Mutating a minibinder against UPF0235 protein BWY60_00934

The target is UPF0235 protein BWY60_00934, from unclassified Actinomycetota.

Target sequence: MEVEKIKLSIRPGAAENSVEGFFGDRIKIRIKARPEKGKANKELIAFISEKTGIPKKDIEIISGKTSNLKEIRVIKNSSASICSMLIACCNVVPDGLVPDKSLKR

Starting binder sequence: DEDIEVAILAWRVIQSYQRGELGEDYKRITRYLIRRYKKMYKEVDNPKGKRAIKKMIRYLEKIDRWFDNQ

Structure prediction before any mutation:
């Protein structure tokens, strides 16, 4: 069992949950729950669990429970990076619906 | 630590690529990232984690092919 700590910047009250990229060493995440502390935190844990496959019980907010600047602790079975999984879920990795301008000749 | 650095570097490569700003000198970095993400893929046991990592690998491989066509 290994532990990974991840710094987050949270924006509650969004239309949808999404990973938005990096702000410094913090992963930016939009959470669709209202900013009421208990609701946004529960939704954040559920969202991370959904995207990474880590059980909710293994994800804990260890800092910033009442702040948009949070730190989580993740208990994991492997050395594989949870922050690398989360950034792979960012919308900057498109699903192919829009032509990629960088491929034009 | 090393894991966050890989994640940040992947983010920068993808953003630069999507903005049309990714320089030819990043070809080696893109290939390095593919190797690192492929290693992570082998280490993850759960399907959702594997799917997330594979999505990144596929996109980085698209970028690598783009370099080959310039």
């Amino acid at each position: 069992m290994e532990v990974e700590k991840i710094k987050l910047s949270i924006r509650p009250g969004a239309a949808e949950n999404s990973v938005e990229g990096f702000f410094g060493d913090r992963i930016k995440i939009r959470i669709k729950a209202r900013p009421e502390k208990g609701k946004a935190n529960k939704e954040l844990i559920a969202f991370i669990s959904e995207k990474t496959g880590i059980p909710k019980k293994d994800i804990e907010i260890i800092s910033g429970k009442t702040s948009n600047l949070k730190e989580i602790r993740v208990i994991k079975n492997s050395s594989a990076s949870i922050c690398s999984m989360l950034i792979a879920c960012c919308n900057v990795v498109p699903d192919g619906l829009v032509p990629d301008k960088s491929l034009k000749r | 630590d090393e894991d966050i650095e890989v994640a940040i570097l992947a983010w920068r490569v993808i953003q630069s690529y999507q903005r049309g700003e990714l320089g030819e000198d990043y070809k080696r970095i893109t290939r390095y990232l593919i190797r690192r993400y492929k290693k992570m893929y082998k280490e993850v046991d759960n399907p959702k984690g594997k799917r997330a990592i594979k999505k990144m690998i596929r996109y980085l491989e698209k970028i690598d092919r783009w370099f080959d066509n310039q």

All structures and outcomes here are computed predictions, untested by experiment.

1. If I53→W/W66→M is made in the starting binder, binding is predicted to be far poorer. I53, in helix 3, rests against target M85. Tryptophan also reaches target A80 and S81, but binder V44 loses M85, which suggests crowding. Position 66 has no lasting contact either way, though its share of the loss is unknown.

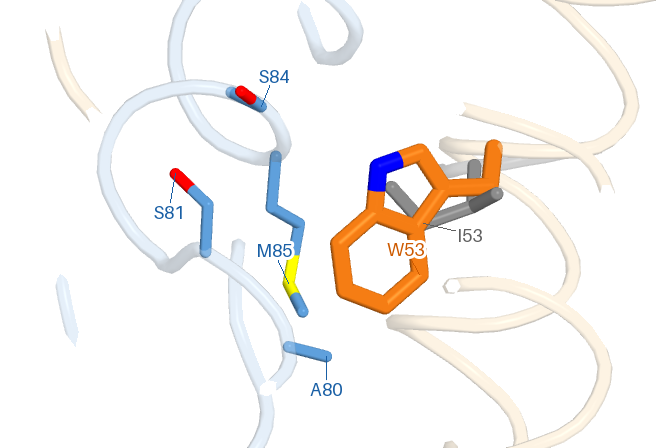
I53→W beside target A80, S81, S84 and M85, with the old side chain gray, the new one orange and target residues blue. In every panel, a dashed line is a polar contact in that particular model; only those that persist from model to model count as bonds in the text.

2. Next to the running best, the Y37→M variant is predicted to bind far worse. Y37, in helix 2, lies against target S84, and with methionine the binder cannot be placed reliably. A flexible chain with neither ring nor hydroxyl apparently cannot do the tyrosine's job.

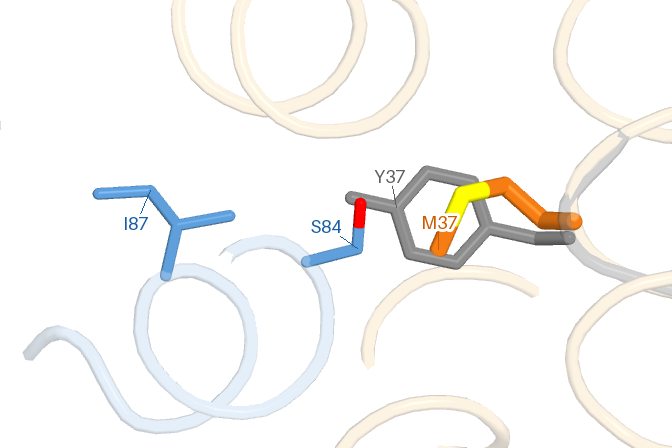
Y37→M, laid onto the earlier design's pose, near target S84 and I87.

3. Here's my read on N46→S/G49→N/W66→L: a predicted loss in affinity. Loop residue N46 hydrogen-bonds to the backbone of target T52 and touches G53, while the shorter serine does neither. Binder N49 takes over that bond and L66 finds target L103, but binder A7, W11 and V44 lose some packing. The new contacts may not repay that disturbance.

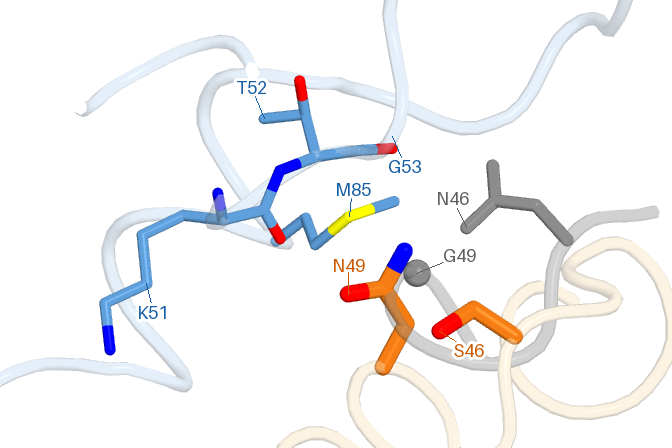
G49→N and N46→S near target K51, T52, G53 and M85.

4. Predicted binding verdict for M40→D/M56→Y: much worsened. M40, in helix 2, covers target A80 and S84, whereas aspartate keeps only A80. In helix 3, tyrosine meets target I87 and A88 just as M56 does. Burying a charge or forcing a rigid ring onto this nonpolar patch could each be costly.

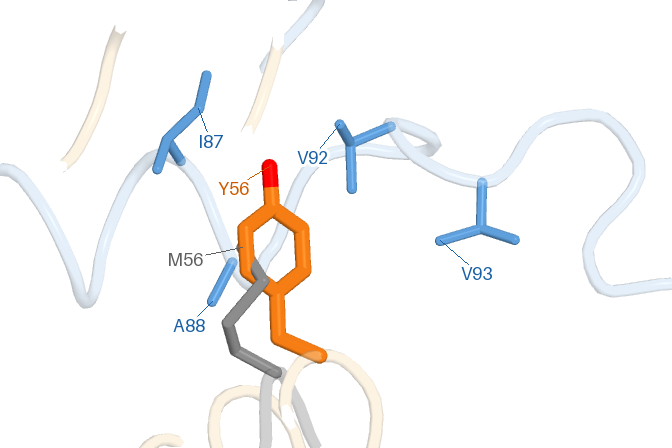
M56→Y near target I87, A88, V92 and V93.

5. The sequence containing Y17→N/V44→D/A52→G is predicted to bind about as tightly as the running best. D44 keeps the valine's contact with target M85 and adds A80, G52 gives up M85, and N17 only grazes target L97 and V98. Binder Q18 and N46 lose their hydrogen bonds, so the contacts do not readily explain the tie. The starting design stays.

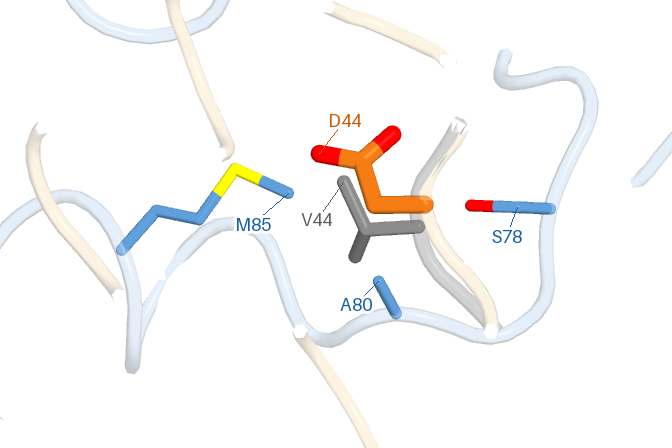
V44→D near target S78, A80 and M85.

6. I4→N/A7→W/K62→Y renders the binder far less potent in the prediction. I4, in helix 1, sits against target F22, D25 and C83, all of which polar asparagine abandons. W7 adds target I27 and I87 to the alanine's F22, C83 and S84, while Y62 scarcely reaches the target. Lost nonpolar packing and excess bulk are both plausible causes.

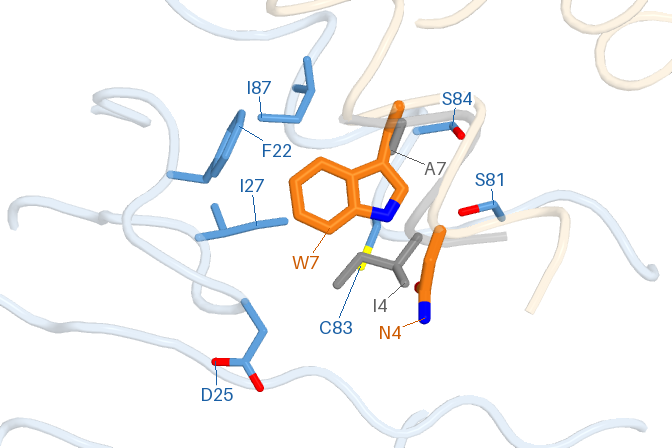
A7→W and I4→N near target F22, D25, I27, C83, S84 and I87.

7. If W11→V is made, binding is expected to be far poorer. From helix 1, the tryptophan spans target G21, F22, I87, C90 and V92, while valine reaches only F22 and I87. Being hydrophobic seems insufficient here, since the broad ring bridges parts of the target that a small side chain cannot.

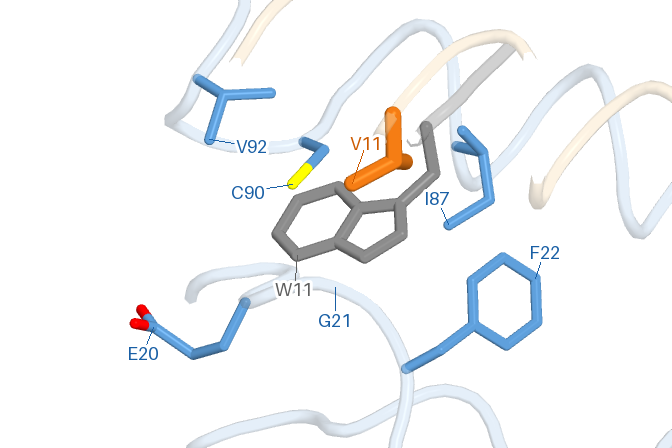
W11→V near target G21, F22, I87, C90 and V92.

8. Next to the running best, the E43→K/A52→F/K55→M variant is predicted to bind far worse. Originally E43 hydrogen-bonds to target S79, A52 fits against target M85, and K55 leans on target V93. The candidate has no dependable placement, so contacts cannot tell us whether the altered charges or the bulky ring matter more.

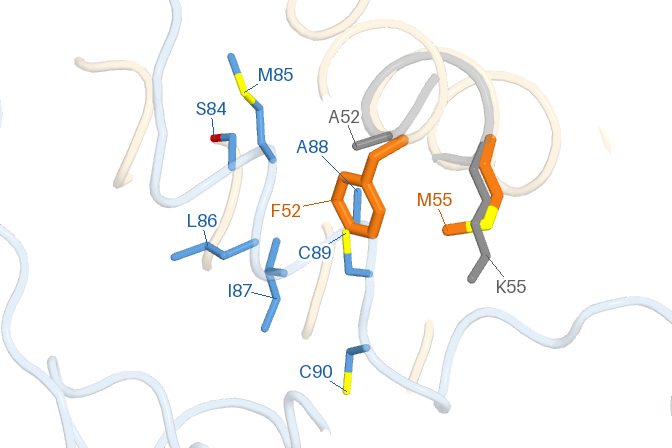
K55→M and A52→F, laid onto the earlier design's pose, near target M85, A88 and C89.

9. Here's my read on A7→M/A52→P/N69→Q: a large predicted loss in affinity. Both alanines sit directly against the target, whereas N69 makes no stable contact. The new binding mode is uncertain. Methionine may overfill the space by target F22 and C83, and proline, lacking a backbone NH, may distort helix 3.

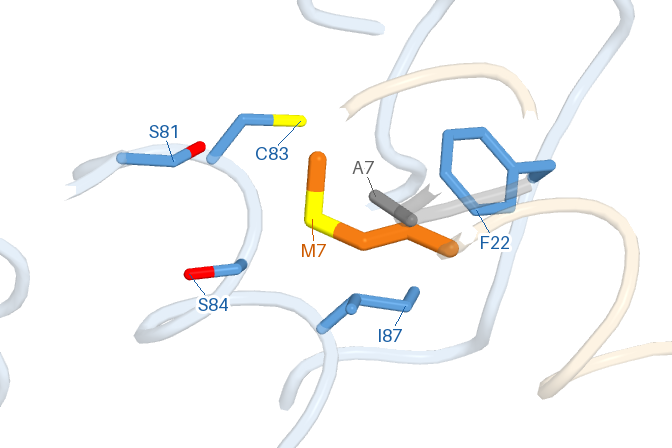
A7→M near target F22, S81, C83, S84 and I87.

10. Predicted binding verdict for D3→N/I8→L/Q18→K: improved. D3 simply touches target S81, while N3 also meets target E4 and hydrogen-bonds to K76 and, through its own backbone, to S81. Removing a negative charge beside E4 may help, though no mutation is isolated. L8 keeps the contact with target F22, and K18 loses the glutamine's hold on target V92. All three mutations enter the running best.

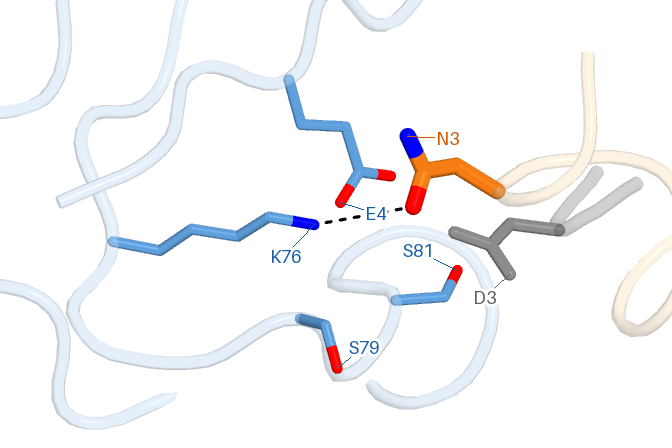
D3→N near target E4, K76, S79 and S81.

11. The sequence containing V6→I/R19→N/M56→Y is predicted to bind far more loosely. Positions 6 and 19 have little contact before or after. Y56 keeps target A88 but loses I87, the binder shifts, and its N3 and Y37 lose hydrogen bonds. Together with candidate 4, this casts suspicion on tyrosine at 56, although both carry other mutations.

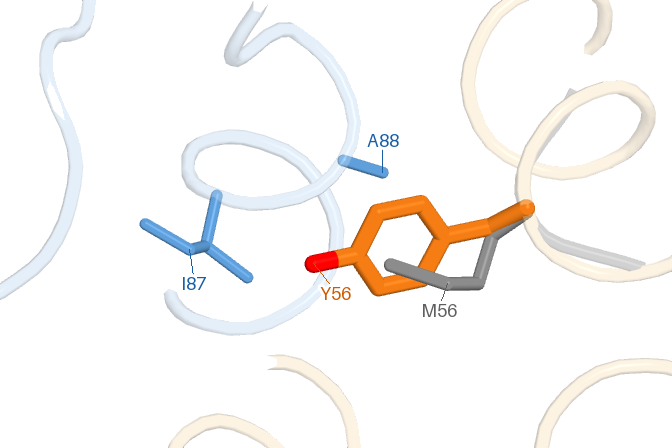
M56→Y near target I87 and A88, with the old binder laid onto the new pose.

12. Y17→P leaves the binder's predicted potency about the same. Y17 has no stable target contact, and proline only brushes target L103. Proline often disrupts helices, but this spot in helix 1 appears to tolerate it. The mutation is not kept.

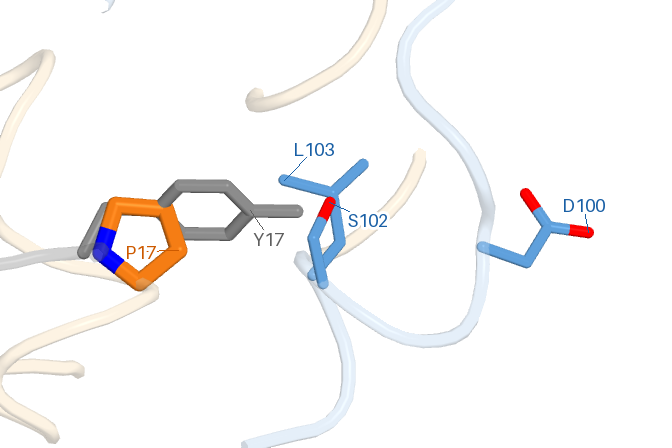
Y17→P near target D100, S102 and L103.

13. If I14→A is made, binding is predicted to be better. I14, in helix 1, presses on target V92, whereas alanine only skims V92 and V93. Binder M56 gains target V93, although N3 loses its bond to target K76 and A7 loses target S84. Trimming the side chain may let the target loop settle against helix 3. A14 joins the running best.

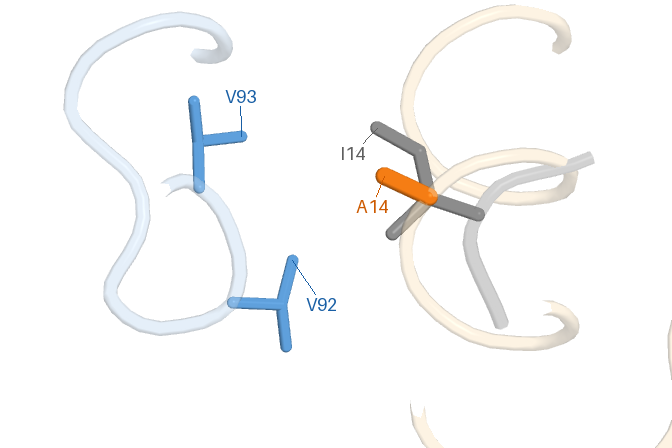
I14→A near target V92 and V93.

14. Next to the running best, the Q15→V/K48→H/A52→D variant is predicted to bind about equally well. D52 trades target M85 for A88, C89 and a salt bridge with K51, and V15 makes fuller contact with target V92. However, H48 largely loses the lysine's contacts with target E50 and G53, and hydrogen bonds to target T52 disappear. Gains and losses seem to cancel, and nothing is kept.

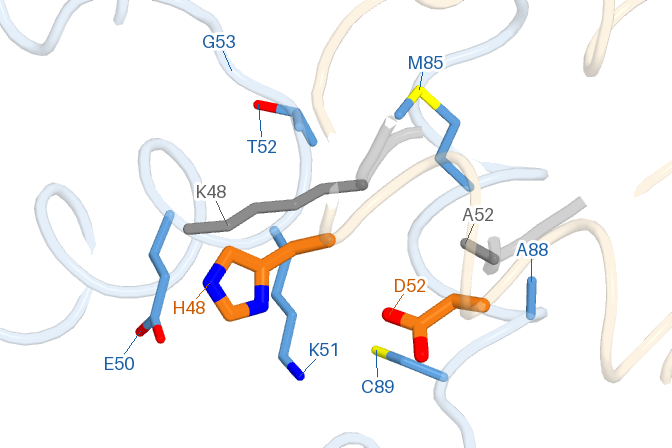
A52→D and K48→H near target E50, K51, G53, M85, A88 and C89.

15. Here's my read on A7→V: a large predicted drop in affinity. A7 tucks against target F22 and C83, and with valine no trustworthy complex emerges. This lone mutation supports the hint from candidates 6 and 9 that the site has little room beyond a methyl group. Valine's weaker preference for helices may add to the cost.

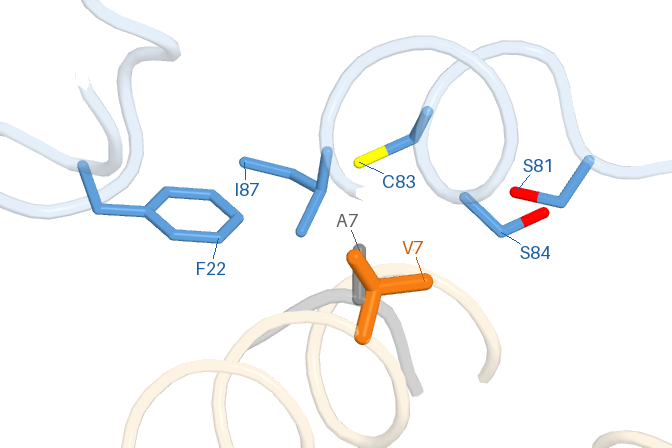
A7→V near target F22, S81, C83, S84 and I87.

16. Predicted binding verdict for L8→V: steady. Valine contacts target F22, as do leucine and the original isoleucine. Unlike its neighbor at 7, this position seems to accept aliphatic side chains of differing size and shape. L8 stays.

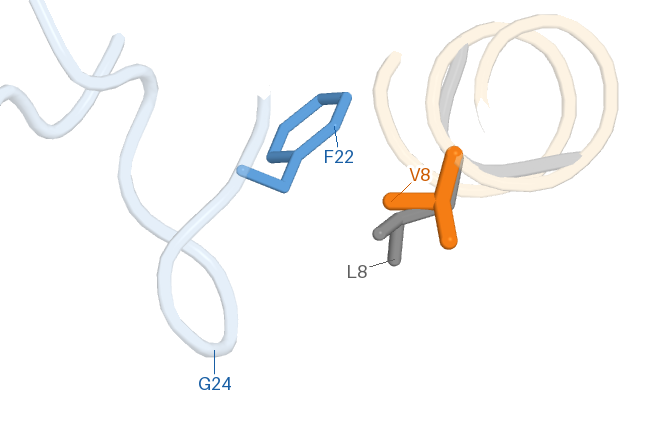
L8→V near target F22 and G24.

17. The sequence containing A52→S/K55→R is predicted to bind more tightly. S52 exchanges contact with target M85 for a hydrogen bond to the backbone of target K51. R55 keeps the salt bridge that K55 now makes with target D95 and adds hydrogen bonds to the backbone of target A88, C89, C90, V93 and P94. Arginine's broad, donor-rich tip suits exposed carbonyls, perhaps outweighing repulsion from nearby target K51. Neither mutation is tested alone, and both are carried forward.

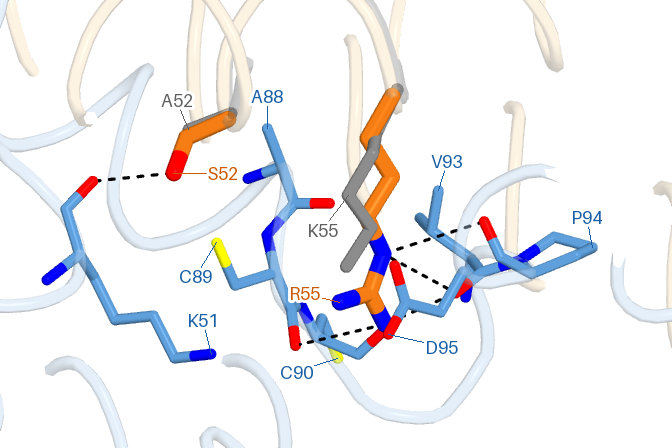
K55→R and A52→S near target K51, A88, C89, C90, V93, P94 and D95.

18. K18→P/R51→Q is predicted to render the binder far less potent. In the running best, K18 lies against target V92 and R51 just reaches target D95. The candidate cannot be positioned with confidence. Proline may deform helix 1 where it faces the target, though losing the positive charges could also matter.

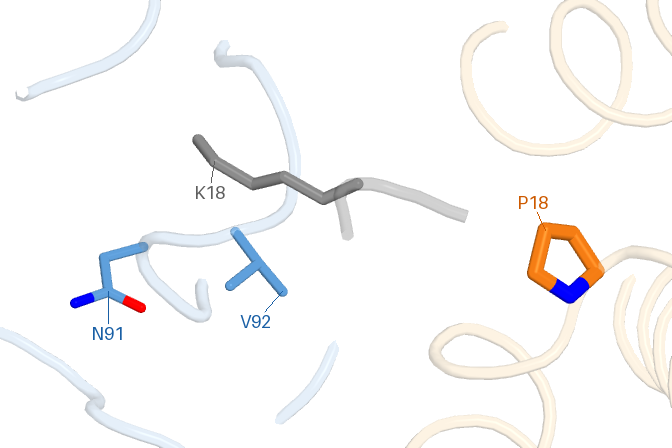
K18→P, laid onto the earlier design's pose, near target N91 and V92.

19. If Q15→W is made, binding is expected to be comparable. Tryptophan turns a glancing contact with target V92 into a firmer one, and binder N3 regains its hydrogen bond to target K76. The contacts do not explain why these additions bring no clear benefit. Q15 stays.

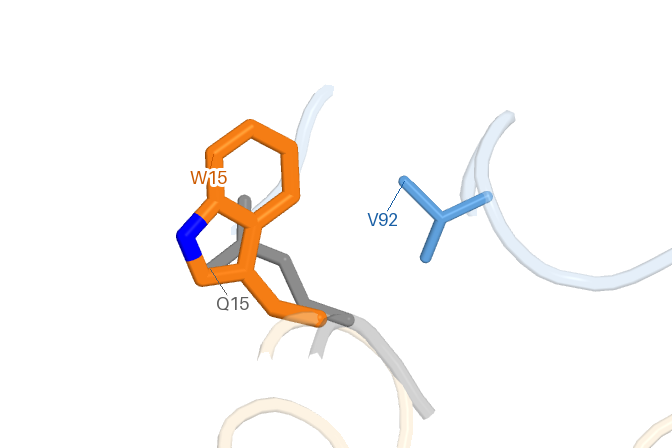
Q15→W near target V92.

The overall best is candidate 17, which carries D3→N/I8→L/I14→A/Q18→K/A52→S/K55→R. Its interface is modelled with confidence, and it is predicted to bind far better than the starting design.

Final binder sequence: DENIEVALLAWRVAQSYKRGELGEDYKRITRYLIRRYKKMYKEVDNPKGKRSIKRMIRYLEKIDRWFDNQ

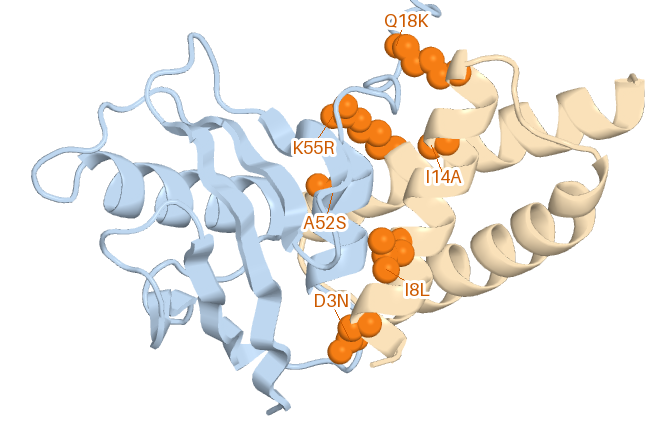
The whole final complex, with the target pale blue, the binder pale orange and side chains that differ from the start as orange spheres.

Against this target, the predictions favor a closely fitted nonpolar face on binder helix 1, covering target F22, C83 and I87. That means a broad tryptophan at 11, a tiny alanine at 7 and aliphatic residues at 4 and 8. Alanine is preferred to isoleucine at 14, beside target V92. On helix 2, they favor keeping Y37 against target S84. Binder M40, I53 and M56 supply further nonpolar packing along the target's A80 to A88 stretch, although the evidence for them comes from combined mutations.

Around that core, the predictions favor polar side chains, again judged in combination. These are a neutral asparagine at 3 near target E4, N46 and S52 bonding to the target backbone, and arginine at 55 reaching both the backbone and D95 of the target's loop.

They disfavor enlarging binder position 7, shrinking 11 and replacing the ring at 37 with methionine. Less certainly, they warn against proline at 18 or 52, aspartate at 40 and aromatic bulk at 52, 53 or 56. Extra contact at 15 brings no predicted gain.